User: A tryptophan sits on a loop of my target, a HAD family hydrolase from Eubacteriales, with prolines nearby. How does this 63-residue minibinder meet that site?

Target: MKKAVIFDLDGTLLDTIEDIADSMNLVLSEANLPTHPVDSYKHFVGNGMPKMVKRALPKQMRDRENIEKFTENMRQTFAKNWDNKTKLYPGIGKALTNLKEQGTKLAILSNKPHSFTLEAYDKYLDKWEFDVVQGWDPDKAPLKPDPKSLLAIADKLKVKQSEVAYVGDSDVDMVTAQNADVFGVGVSWGFRGAQELRENGADEVVDSPYEILKCLNR

Starting binder: SALREFLAELRELAREEGLDPEAIVDAFMDSDLDQGVWMFEASKDPESQRRTVRAILDRLRAQ

Modelled complex:
């Protein structure tokens, strides 16, 4: 029986695809370059911002100098516009409410810098009163897939590793769960596909947030 | 720009470690570690910035 669920943030709880698309399309249009439908960006993201920028650029403009230039333009534009349309993925709010009602402890573990993790949490997730919210801190909370931060959260929550489900959307999340000897749940609605999640050791892959509740008895 | 400054520090650290700086930058640009640039930009002092760049280099070397 799982007593705690620890979540990745971006690509798991928060859907940022429209703000990514709007920002990149603004960068492209200001440079008189072709823009893309929002759905195209679902195929561009998942491997970091520079690679998303490369995929969005015309083929003849994918040299390092252009990728660096447009990545910086995208970073600056997205920094000002990251939260215009950003929202919870459909069904996440209801799943979090049900988990809280069952007495399940909730935490966030993100590779996003800690101060930015807190900012996003405060804006979108505060009402579910997560027990721990942890982003990247080079001194205290190293990047995934190092299991140290996940294990520290379990300790703070006063739960055993066997009582934790770790929920994420990427290979890094599944490897983190394995390194921590914690049950890994891959979510197929994020930036990576179900097969990649299974190949990287997901114990379960779920297609909707409600299915997370069903993983607690595993 | 913050990305340009970050990459300059990453190159310098790679040289100090005896690594090919351009190979390390290529690895960074192919990685999902761009959150390091945001942390670097948010840091207010050179020591914190150097710690961020080192953490990213360590992750790139582990890949």
């Amino acid at each position: 029986m799982k007593k705690a669920v620890i979540f990745d943030l971006d690509g798991t709880l928060l859907d940022t695809i429209e703000d990514i698309a709007d920002s990149m399309n603004l960068v492209l249009s200001e440079a008189n370059l072709p823009t893309h439908p929002v759905d195209s960006y679902k195929h561009f993201v998942g491997n970091g911002m520079p690679k998303m920028v490369k995929r969005a650029l015309p083929k003849q403009m994918r040299d390092r100098e252009n990728i660096e230039k447009f990545t910086e333009n995208m970073r600056q534009t997205f920094a000002k516009n990251w939260d215009n349309k950003t929202k919870l993925y459909p069904g996440i709010g209801k799943a979090l409410t049900n988990l809280k009602e069952q007495g399940t402890k909730l935490a966030i573990l993100s590779n996003k810098p800690h101060s930015f993790t807190l900012e996003a949490y405060d804006k979108y997730l505060d009402k579910w009163e997560f027990d721990v919210v942890q982003g990247w801190d080079p001194d205290k909370a190293p990047l995934k897939p190092d299991p140290k931060s996940l294990l520290a959260i379990a300790d703070k929550l006063k739960v055993k590793q066997s009582e934790v489900a770790y929920v994420g959307d990427s290979d890094v999340d599944m490897v983190t769960a394995q390194n921590a000897d914690v049950f890994g749940v891959g979510v197929s609605w994020g930036f990576r596909g179900a097969q990649e999640l299974r190949e990287n050791g997901a114990d379960e892959v779920v297609d909707s947030p409600y299915e997370i509740l069903k993983c607690l008895n595993r | 720009s913050a990305l340009r400054e970050f990459l300059a520090e990453l190159r310098e650290l790679a040289r100090e470690e005896g690594l090919d700086p351009e190979a390390i930058v290529d690895a960074f640009m192919d990685s999902d570690l761009d959150q390091g640039v945001w942390m670097f930009e948010a840091s207010k002092d050179p020591e914190s910035q150097r710690r961020t760049v080192r953490a990213i280099l360590d992750r790139l070397r582990a890949q």

Expert: All structures and binding effects here are computed, not measured. That tryptophan, the target's Trp136, meets the binder's third and fourth helices, while the first two lie against a target helix bearing Arg64, Glu68 and Glu72. Each trial swaps binder residues in the template, the best design so far, and is compared with it.

User: What happens with Met39 to Gln, in the third helix?

Expert: The variant is expected to be a much weaker binder. Met39 rests against the target's Pro113, Trp136 and Pro138, and with Gln the complex cannot be modelled reliably. A polar amide probably suits these greasy rings poorly.

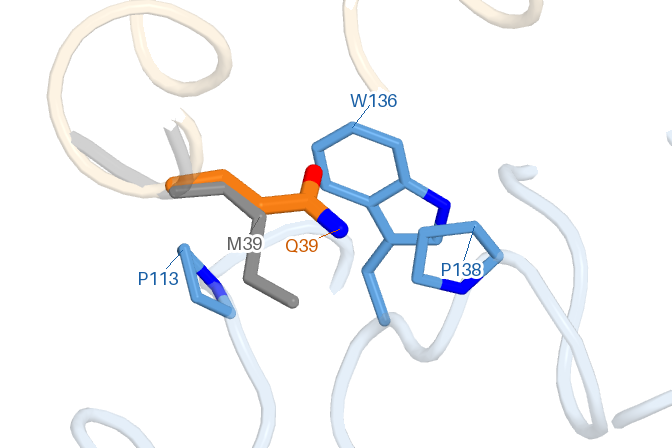
Met39 to Gln, overlaid on the template's pose by the target's Pro113, Trp136 and Pro138, with the old side chain gray, the new one orange and target residues blue. Throughout, dashed lines are the polar contacts of just the one model drawn; the text goes by what most predictions agree on, which may be fewer bonds.

User: And Leu33 to Met, in the loop before that helix?

Expert: The predicted effect is strongly negative. Leu33 only grazes the target's Leu143, yet the variant has no dependable placement. So light a contact does not explain the loss.

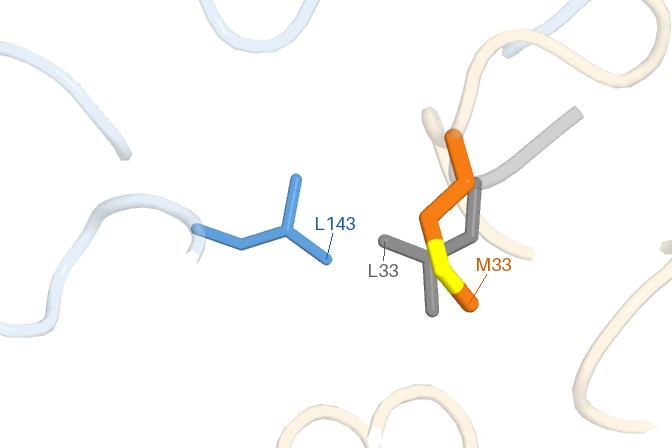
Leu33 to Met, overlaid on the template's pose beside the target's Leu143.

User: What about Ala2 to Ile, Leu3 to Gln and Asp32 to Phe together?

Expert: The set is predicted to be very harmful, and its binding mode is uncertain. In the template, Ala2 brushes the target's Glu72 and Arg75, Leu3 lies against Glu68, Thr71 and Glu72, and Asp32 touches Asn47. Phe would remove a negative charge near the target's Asp171, but any benefit is hidden among the three swaps.

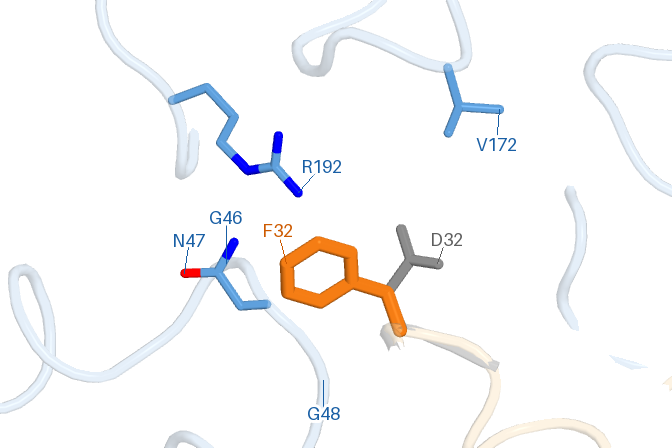
Asp32 to Phe, overlaid on the template's pose near the target's Asn47, Gly48 and Val172.

User: How does Met29 to Phe fare, in the second helix?

Expert: This design is expected to be a much stronger binder. Phe keeps methionine's contacts with the target's Pro50, Ile67 and Glu68 and also reaches Arg64. A broad, rigid ring probably fills this largely nonpolar patch better than a flexible chain. Although the binder's Leu3 loses a backbone hydrogen bond to the target's Glu72, Phe29 enters the template.

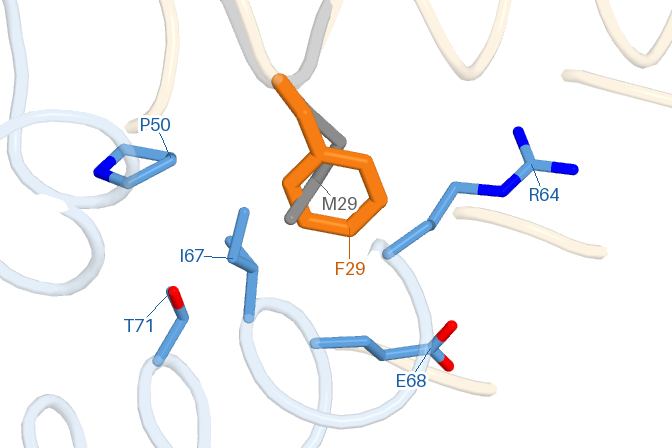
Met29 to Phe among the target's Pro50, Arg64, Ile67 and Glu68.

User: Suppose the third helix takes Asp34 to Val, Met39 to Arg and Glu41 to Phe.

Expert: The predicted effect is heavily negative, with no trustworthy pose. Val cannot make Asp34's hydrogen bond to the backbone of the target's Met49, Arg brings charge to the patch around Trp136, and Phe cannot keep Glu41's salt bridge with Arg75. Any of these could contribute.

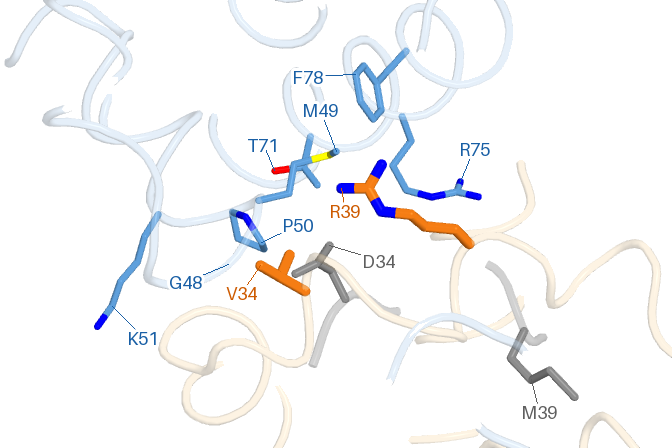
Met39 to Arg and Asp34 to Val, overlaid on the template's pose, with the target's Met49, Pro50 and Arg75.

User: What does Asp34 to Met do alone?

Expert: It is predicted to be very harmful. Asp34 sits against the target's Met49 and Pro50, and the variant finds no convincing placement. Losing the hydrogen bond to Met49 may matter in this template, since methionine cannot replace it.

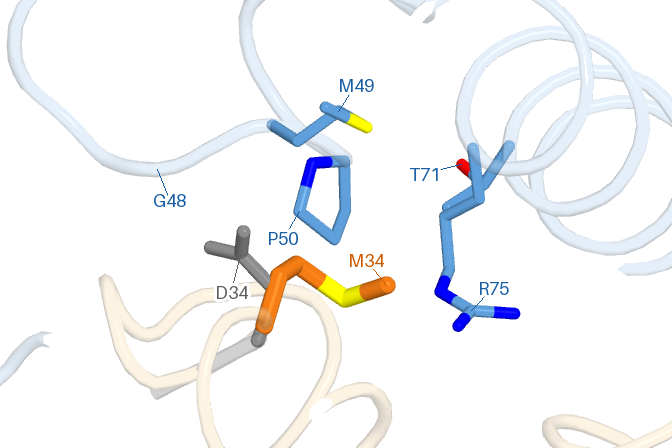
Asp34 to Met, overlaid on the template's pose near the target's Met49, Pro50, Thr71 and Arg75.

User: How about Leu3 to Phe, Glu22 to Asp and Phe29 to Tyr?

Expert: Together they are expected to give a far weaker binder. Phe3 adds contact with the target's Arg75, but the shorter Asp22 merely touches Arg64, losing glutamate's salt bridge and backbone hydrogen bond. Tyr29 loses contact with the target's Glu68, and the binder's Asp30 drops a backbone hydrogen bond to Lys51. The lost polar bonds are plausible causes, though no swap is isolated.

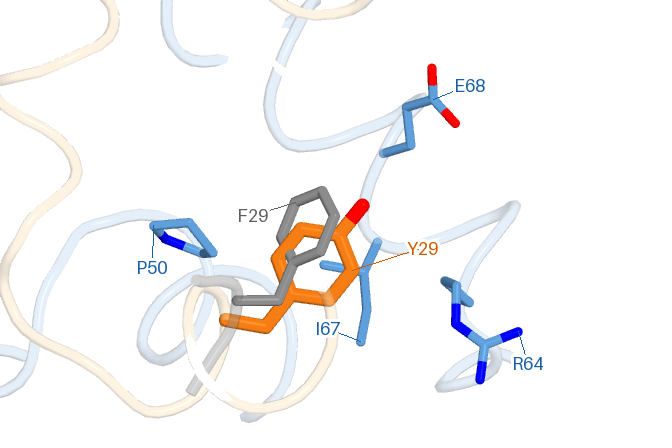
Phe29 to Tyr beside the target's Pro50, Arg64, Ile67 and Glu68.

User: What does Leu33 to Met do now that Phe29 is present?

Expert: The predicted effect is plainly negative. Leucine's light touch on the target's Leu143 gives way to no lasting contact, although the binder's Trp38 gains one with Pro113. Branched leucine may hold this loop in shape better, but the contacts leave that open.

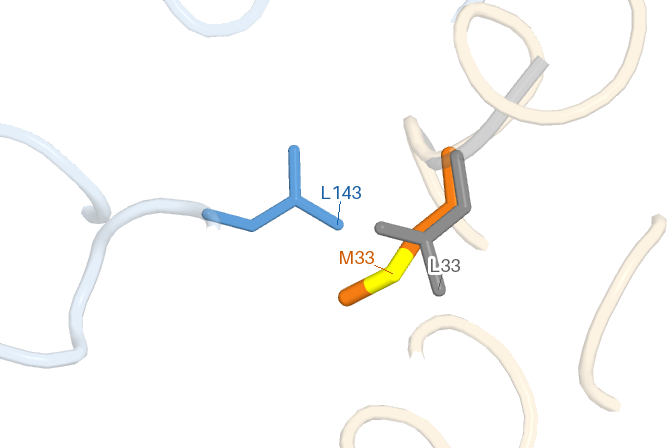
Leu33 to Met near the target's Leu143.

User: And Asp26 to Gln, Leu33 to Trp and Arg51 to Asn?

Expert: This combination is predicted to be severely harmful, leaving the pose unresolved. Neutral amides cannot keep the salt bridges from the binder's Asp26 to the target's Arg64, or from the binder's Arg51 to the target's Asp139. Trp also adds bulk where Leu33 just skims Leu143. Their shares cannot be separated.

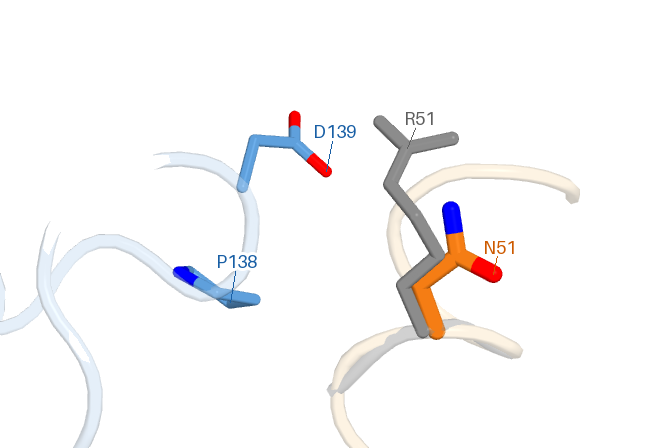
Arg51 to Asn, overlaid on the template's pose by the target's Pro138 and Asp139.

User: What comes of Asp34 to Met, Gln35 to Ala and Met39 to Val?

Expert: The result is expected to be a much stronger binder. Met34 gives up the hydrogen bond to the target's Met49 but stays against Met49 and Pro50 and extends to Thr71 and Arg75. Where Gln35 touches the target's Asn111, Ala35 meets Pro113 and Trp136. Val39 keeps the contacts with Pro113, Trp136 and Pro138.

Elsewhere, the binder's Ala2 gains a backbone hydrogen bond to the target's Glu72, Trp38 reaches Pro113, and Asp32 settles against Gly48, away from the like charge of Asp171. The binder's Asp30 loses its backbone hydrogen bond to the target's Lys51.

Since Met34 alone is predicted to be harmful, its neighbours matter: smaller side chains at 35 and 39 may let the helix seat differently, so that methionine fits. All three swaps join the template.

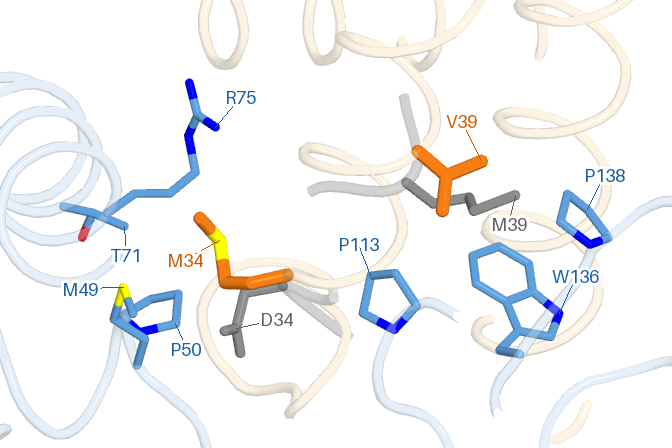
Asp34 to Met and Met39 to Val, with the target's Met49, Pro50, Thr71, Arg75, Pro113, Trp136 and Pro138.

User: From there, what about Ala2 to Asp, Asp32 to Leu and Trp38 to Arg?

Expert: The predicted effect is sharply negative, and no reliable complex emerges. Trp38 spans the target's Arg75, Ala79, Pro113 and Phe116, so Arg would trade a broad ring for a positive charge beside Arg75. Asp2 would put an acid near the target's Glu72, and Leu32 changes the residue touching Gly48. Charge repulsion is a reasonable but unproven explanation.

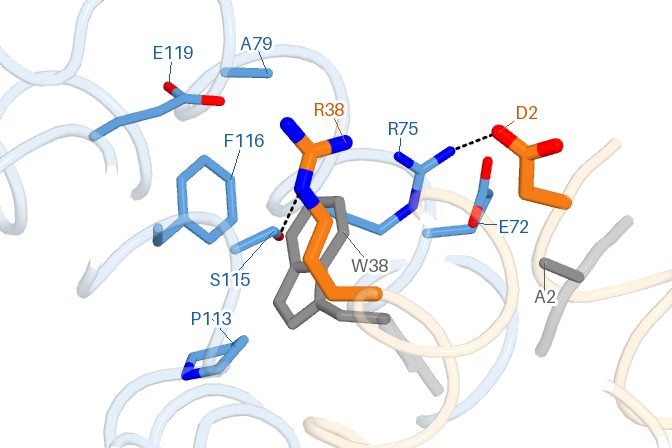
Trp38 to Arg and Ala2 to Asp, with the target's Glu72, Arg75, Ala79, Pro113 and Phe116.

User: And Asp26 to Asn, Met34 to Leu and Ala55 to Leu?

Expert: Expect a far weaker binder, with its placement in doubt. Asn removes the charge that pairs with the target's Arg64. Leu34 may lack methionine's reach from Met49 across to Arg75, and Leu55 may crowd Trp136, which alanine already touches. The trial cannot distinguish these possibilities.

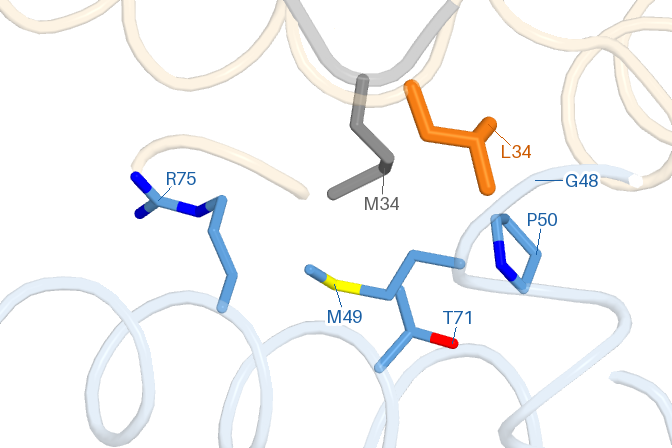
Met34 to Leu, overlaid on the template's pose among the target's Met49, Pro50, Thr71 and Arg75.

User: What does Arg4 to Glu do in the first helix?

Expert: The swap is predicted to be very harmful. Either residue makes only glancing contact with the target's Glu68, so the contacts explain little. Turning a positive charge negative near the target's Glu68 and Glu72 may create repulsion.

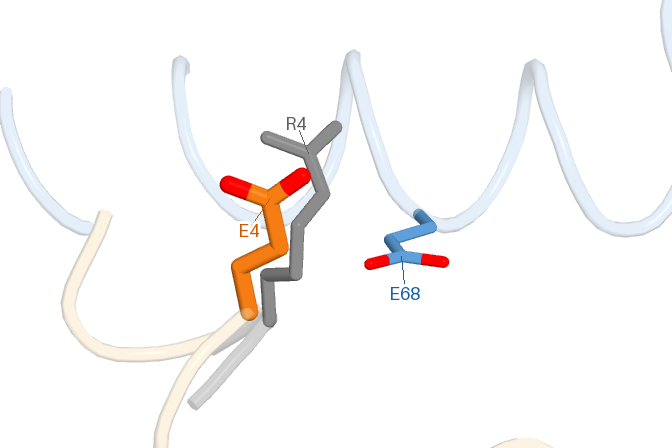
Arg4 to Glu beside the target's Glu68.

User: And Asp30 to Glu, in the second helix?

Expert: It is predicted to be harmless, with about the same outcome as the template. Both acids form a salt bridge with the target's Lys51, whose flexible side chain can presumably accommodate either length. The template keeps Asp30.

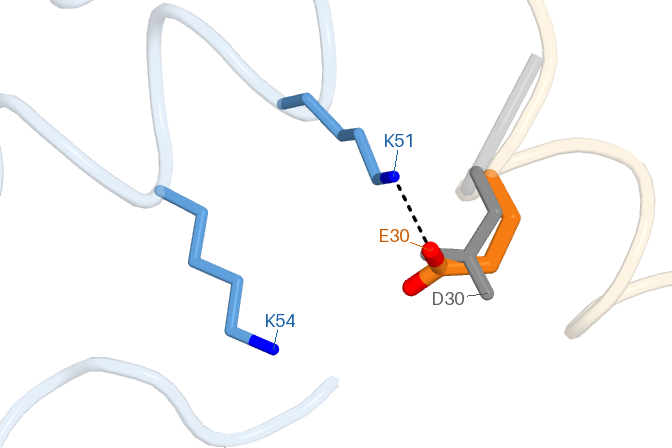
Asp30 to Glu near the target's Lys51 and Lys54.

User: What about Asp26 to Glu, a turn earlier?

Expert: Here the predicted effect is strongly negative. Asp26 forms a salt bridge with the target's Arg64, and the Glu variant cannot be placed with any certainty. The charge is unchanged, which suggests that side-chain length matters at this position.

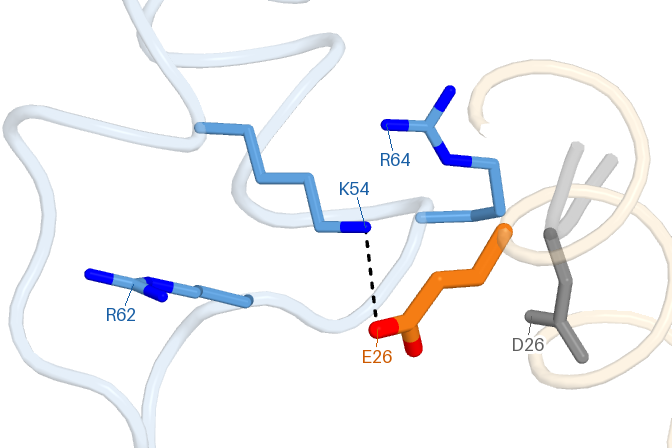
Asp26 to Glu near the target's Lys54, Arg62 and Arg64.

User: How does Val37 to Met turn out, in the third helix?

Expert: The design is expected to be a considerably weaker binder. Met still leans on the target's Arg75, as Val does, but other contacts disappear: the binder's Ala2 loses its hydrogen bond to Glu72, Leu3 leaves Thr71, and Phe29 leaves Ile67. The longer side chain may nudge the binder off that target helix.

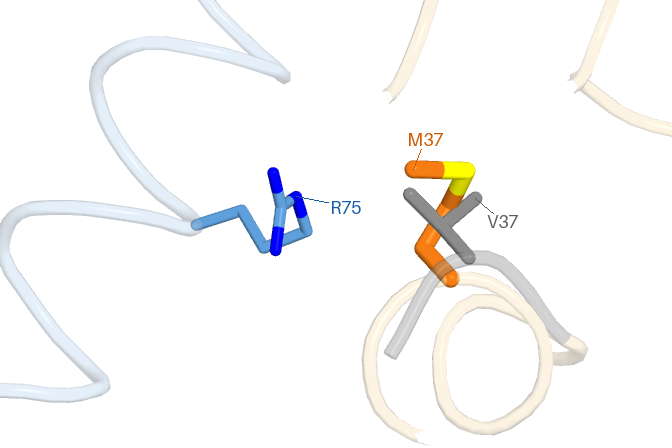
Val37 to Met against the target's Arg75.

User: What about Asp26 to Glu, Asp30 to Gly and Leu33 to Phe?

Expert: The trio is predicted to be very harmful and yields no credible pose. Glu26, which faces the target's Arg64, could account for that, given its result alone. Gly30 also forfeits the salt bridge to the target's Lys51 and may loosen the helix, while Phe33 adds bulk near Leu143.

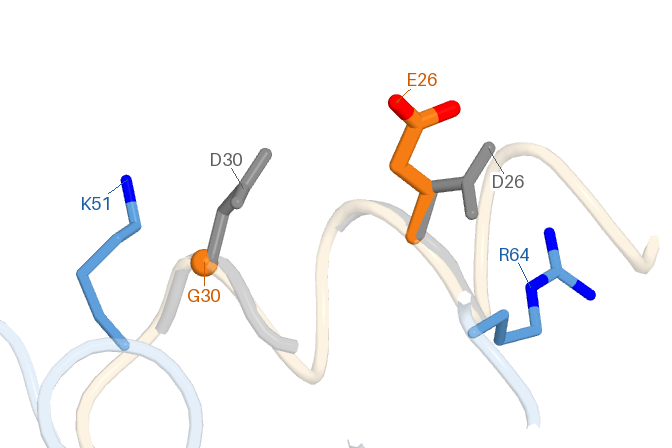
Asp30 to Gly and Asp26 to Glu, overlaid on the template's pose by the target's Lys51 and Arg64.

User: And Leu33 to His?

Expert: Its predicted effect is strongly negative. His grazes the target's Leu143 just as Leu does, yet the binder's Ala2 loses its hydrogen bond to Glu72, Asp30 its salt bridge to Lys51, and Arg59 its contact with Leu143. Such scattered losses suggest that Leu33 helps position the binder's helices.

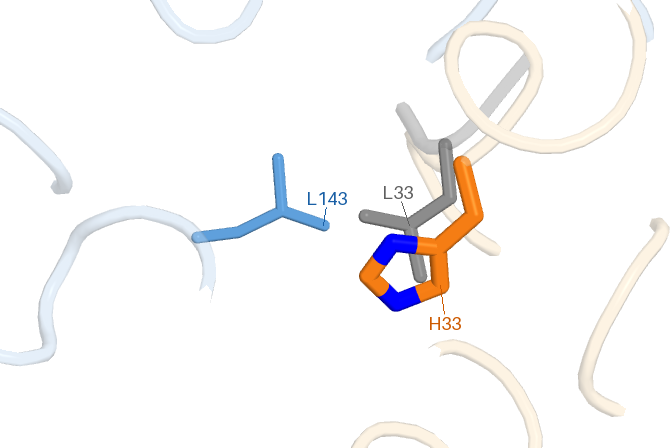
Leu33 to His beside the target's Leu143.

User: Which design comes out best overall?

Expert: The one carrying Met29 to Phe, Asp34 to Met, Gln35 to Ala and Met39 to Val. It is expected to be a much stronger binder than the start, and its interface is predicted with confidence.

Final binder: SALREFLAELRELAREEGLDPEAIVDAFFDSDLMAGVWVFEASKDPESQRRTVRAILDRLRAQ

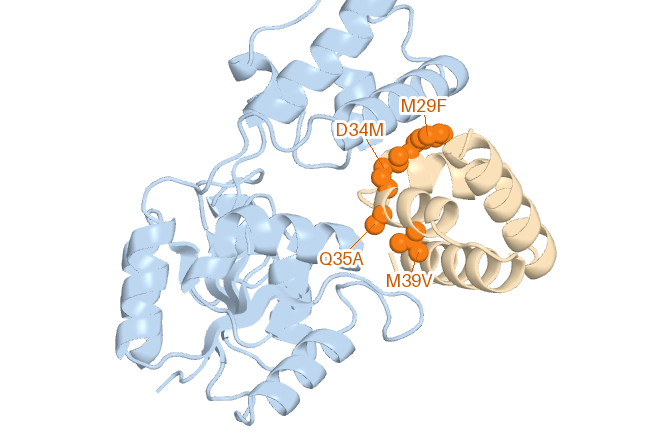
The whole final complex, with the target pale blue, the binder pale orange and the side chains that differ from the start as orange spheres.

User: So what does this target want from a binder?

Expert: The predictions favor a nonpolar centre flanked by matched charges. Binder position 29 suits phenylalanine, against the target's Pro50, Arg64, Ile67 and Glu68. Met34 covers the surface from the target's Met49 to Arg75, but is favored only alongside the small Ala35 and Val39, which meet Pro113 and Trp136. The binder's Trp38 lies across the target's Ala79 and Phe116, and Ala55 and Ile56 add to the cover on Trp136.

Around that centre, the modelled interface pairs the binder's Glu22 and Asp26 with the target's Arg64, Glu41 with Arg75, and Arg51 with Asp139. Position 26 prefers aspartate to glutamate, whereas position 30 accepts either opposite the target's Lys51.

The predictions argue against a polar side chain at binder position 39, an acid at 4, a longer side chain at 37, and replacing Leu33, however slight its contact with the target. Preferences drawn from combined swaps remain less certain than those from single ones.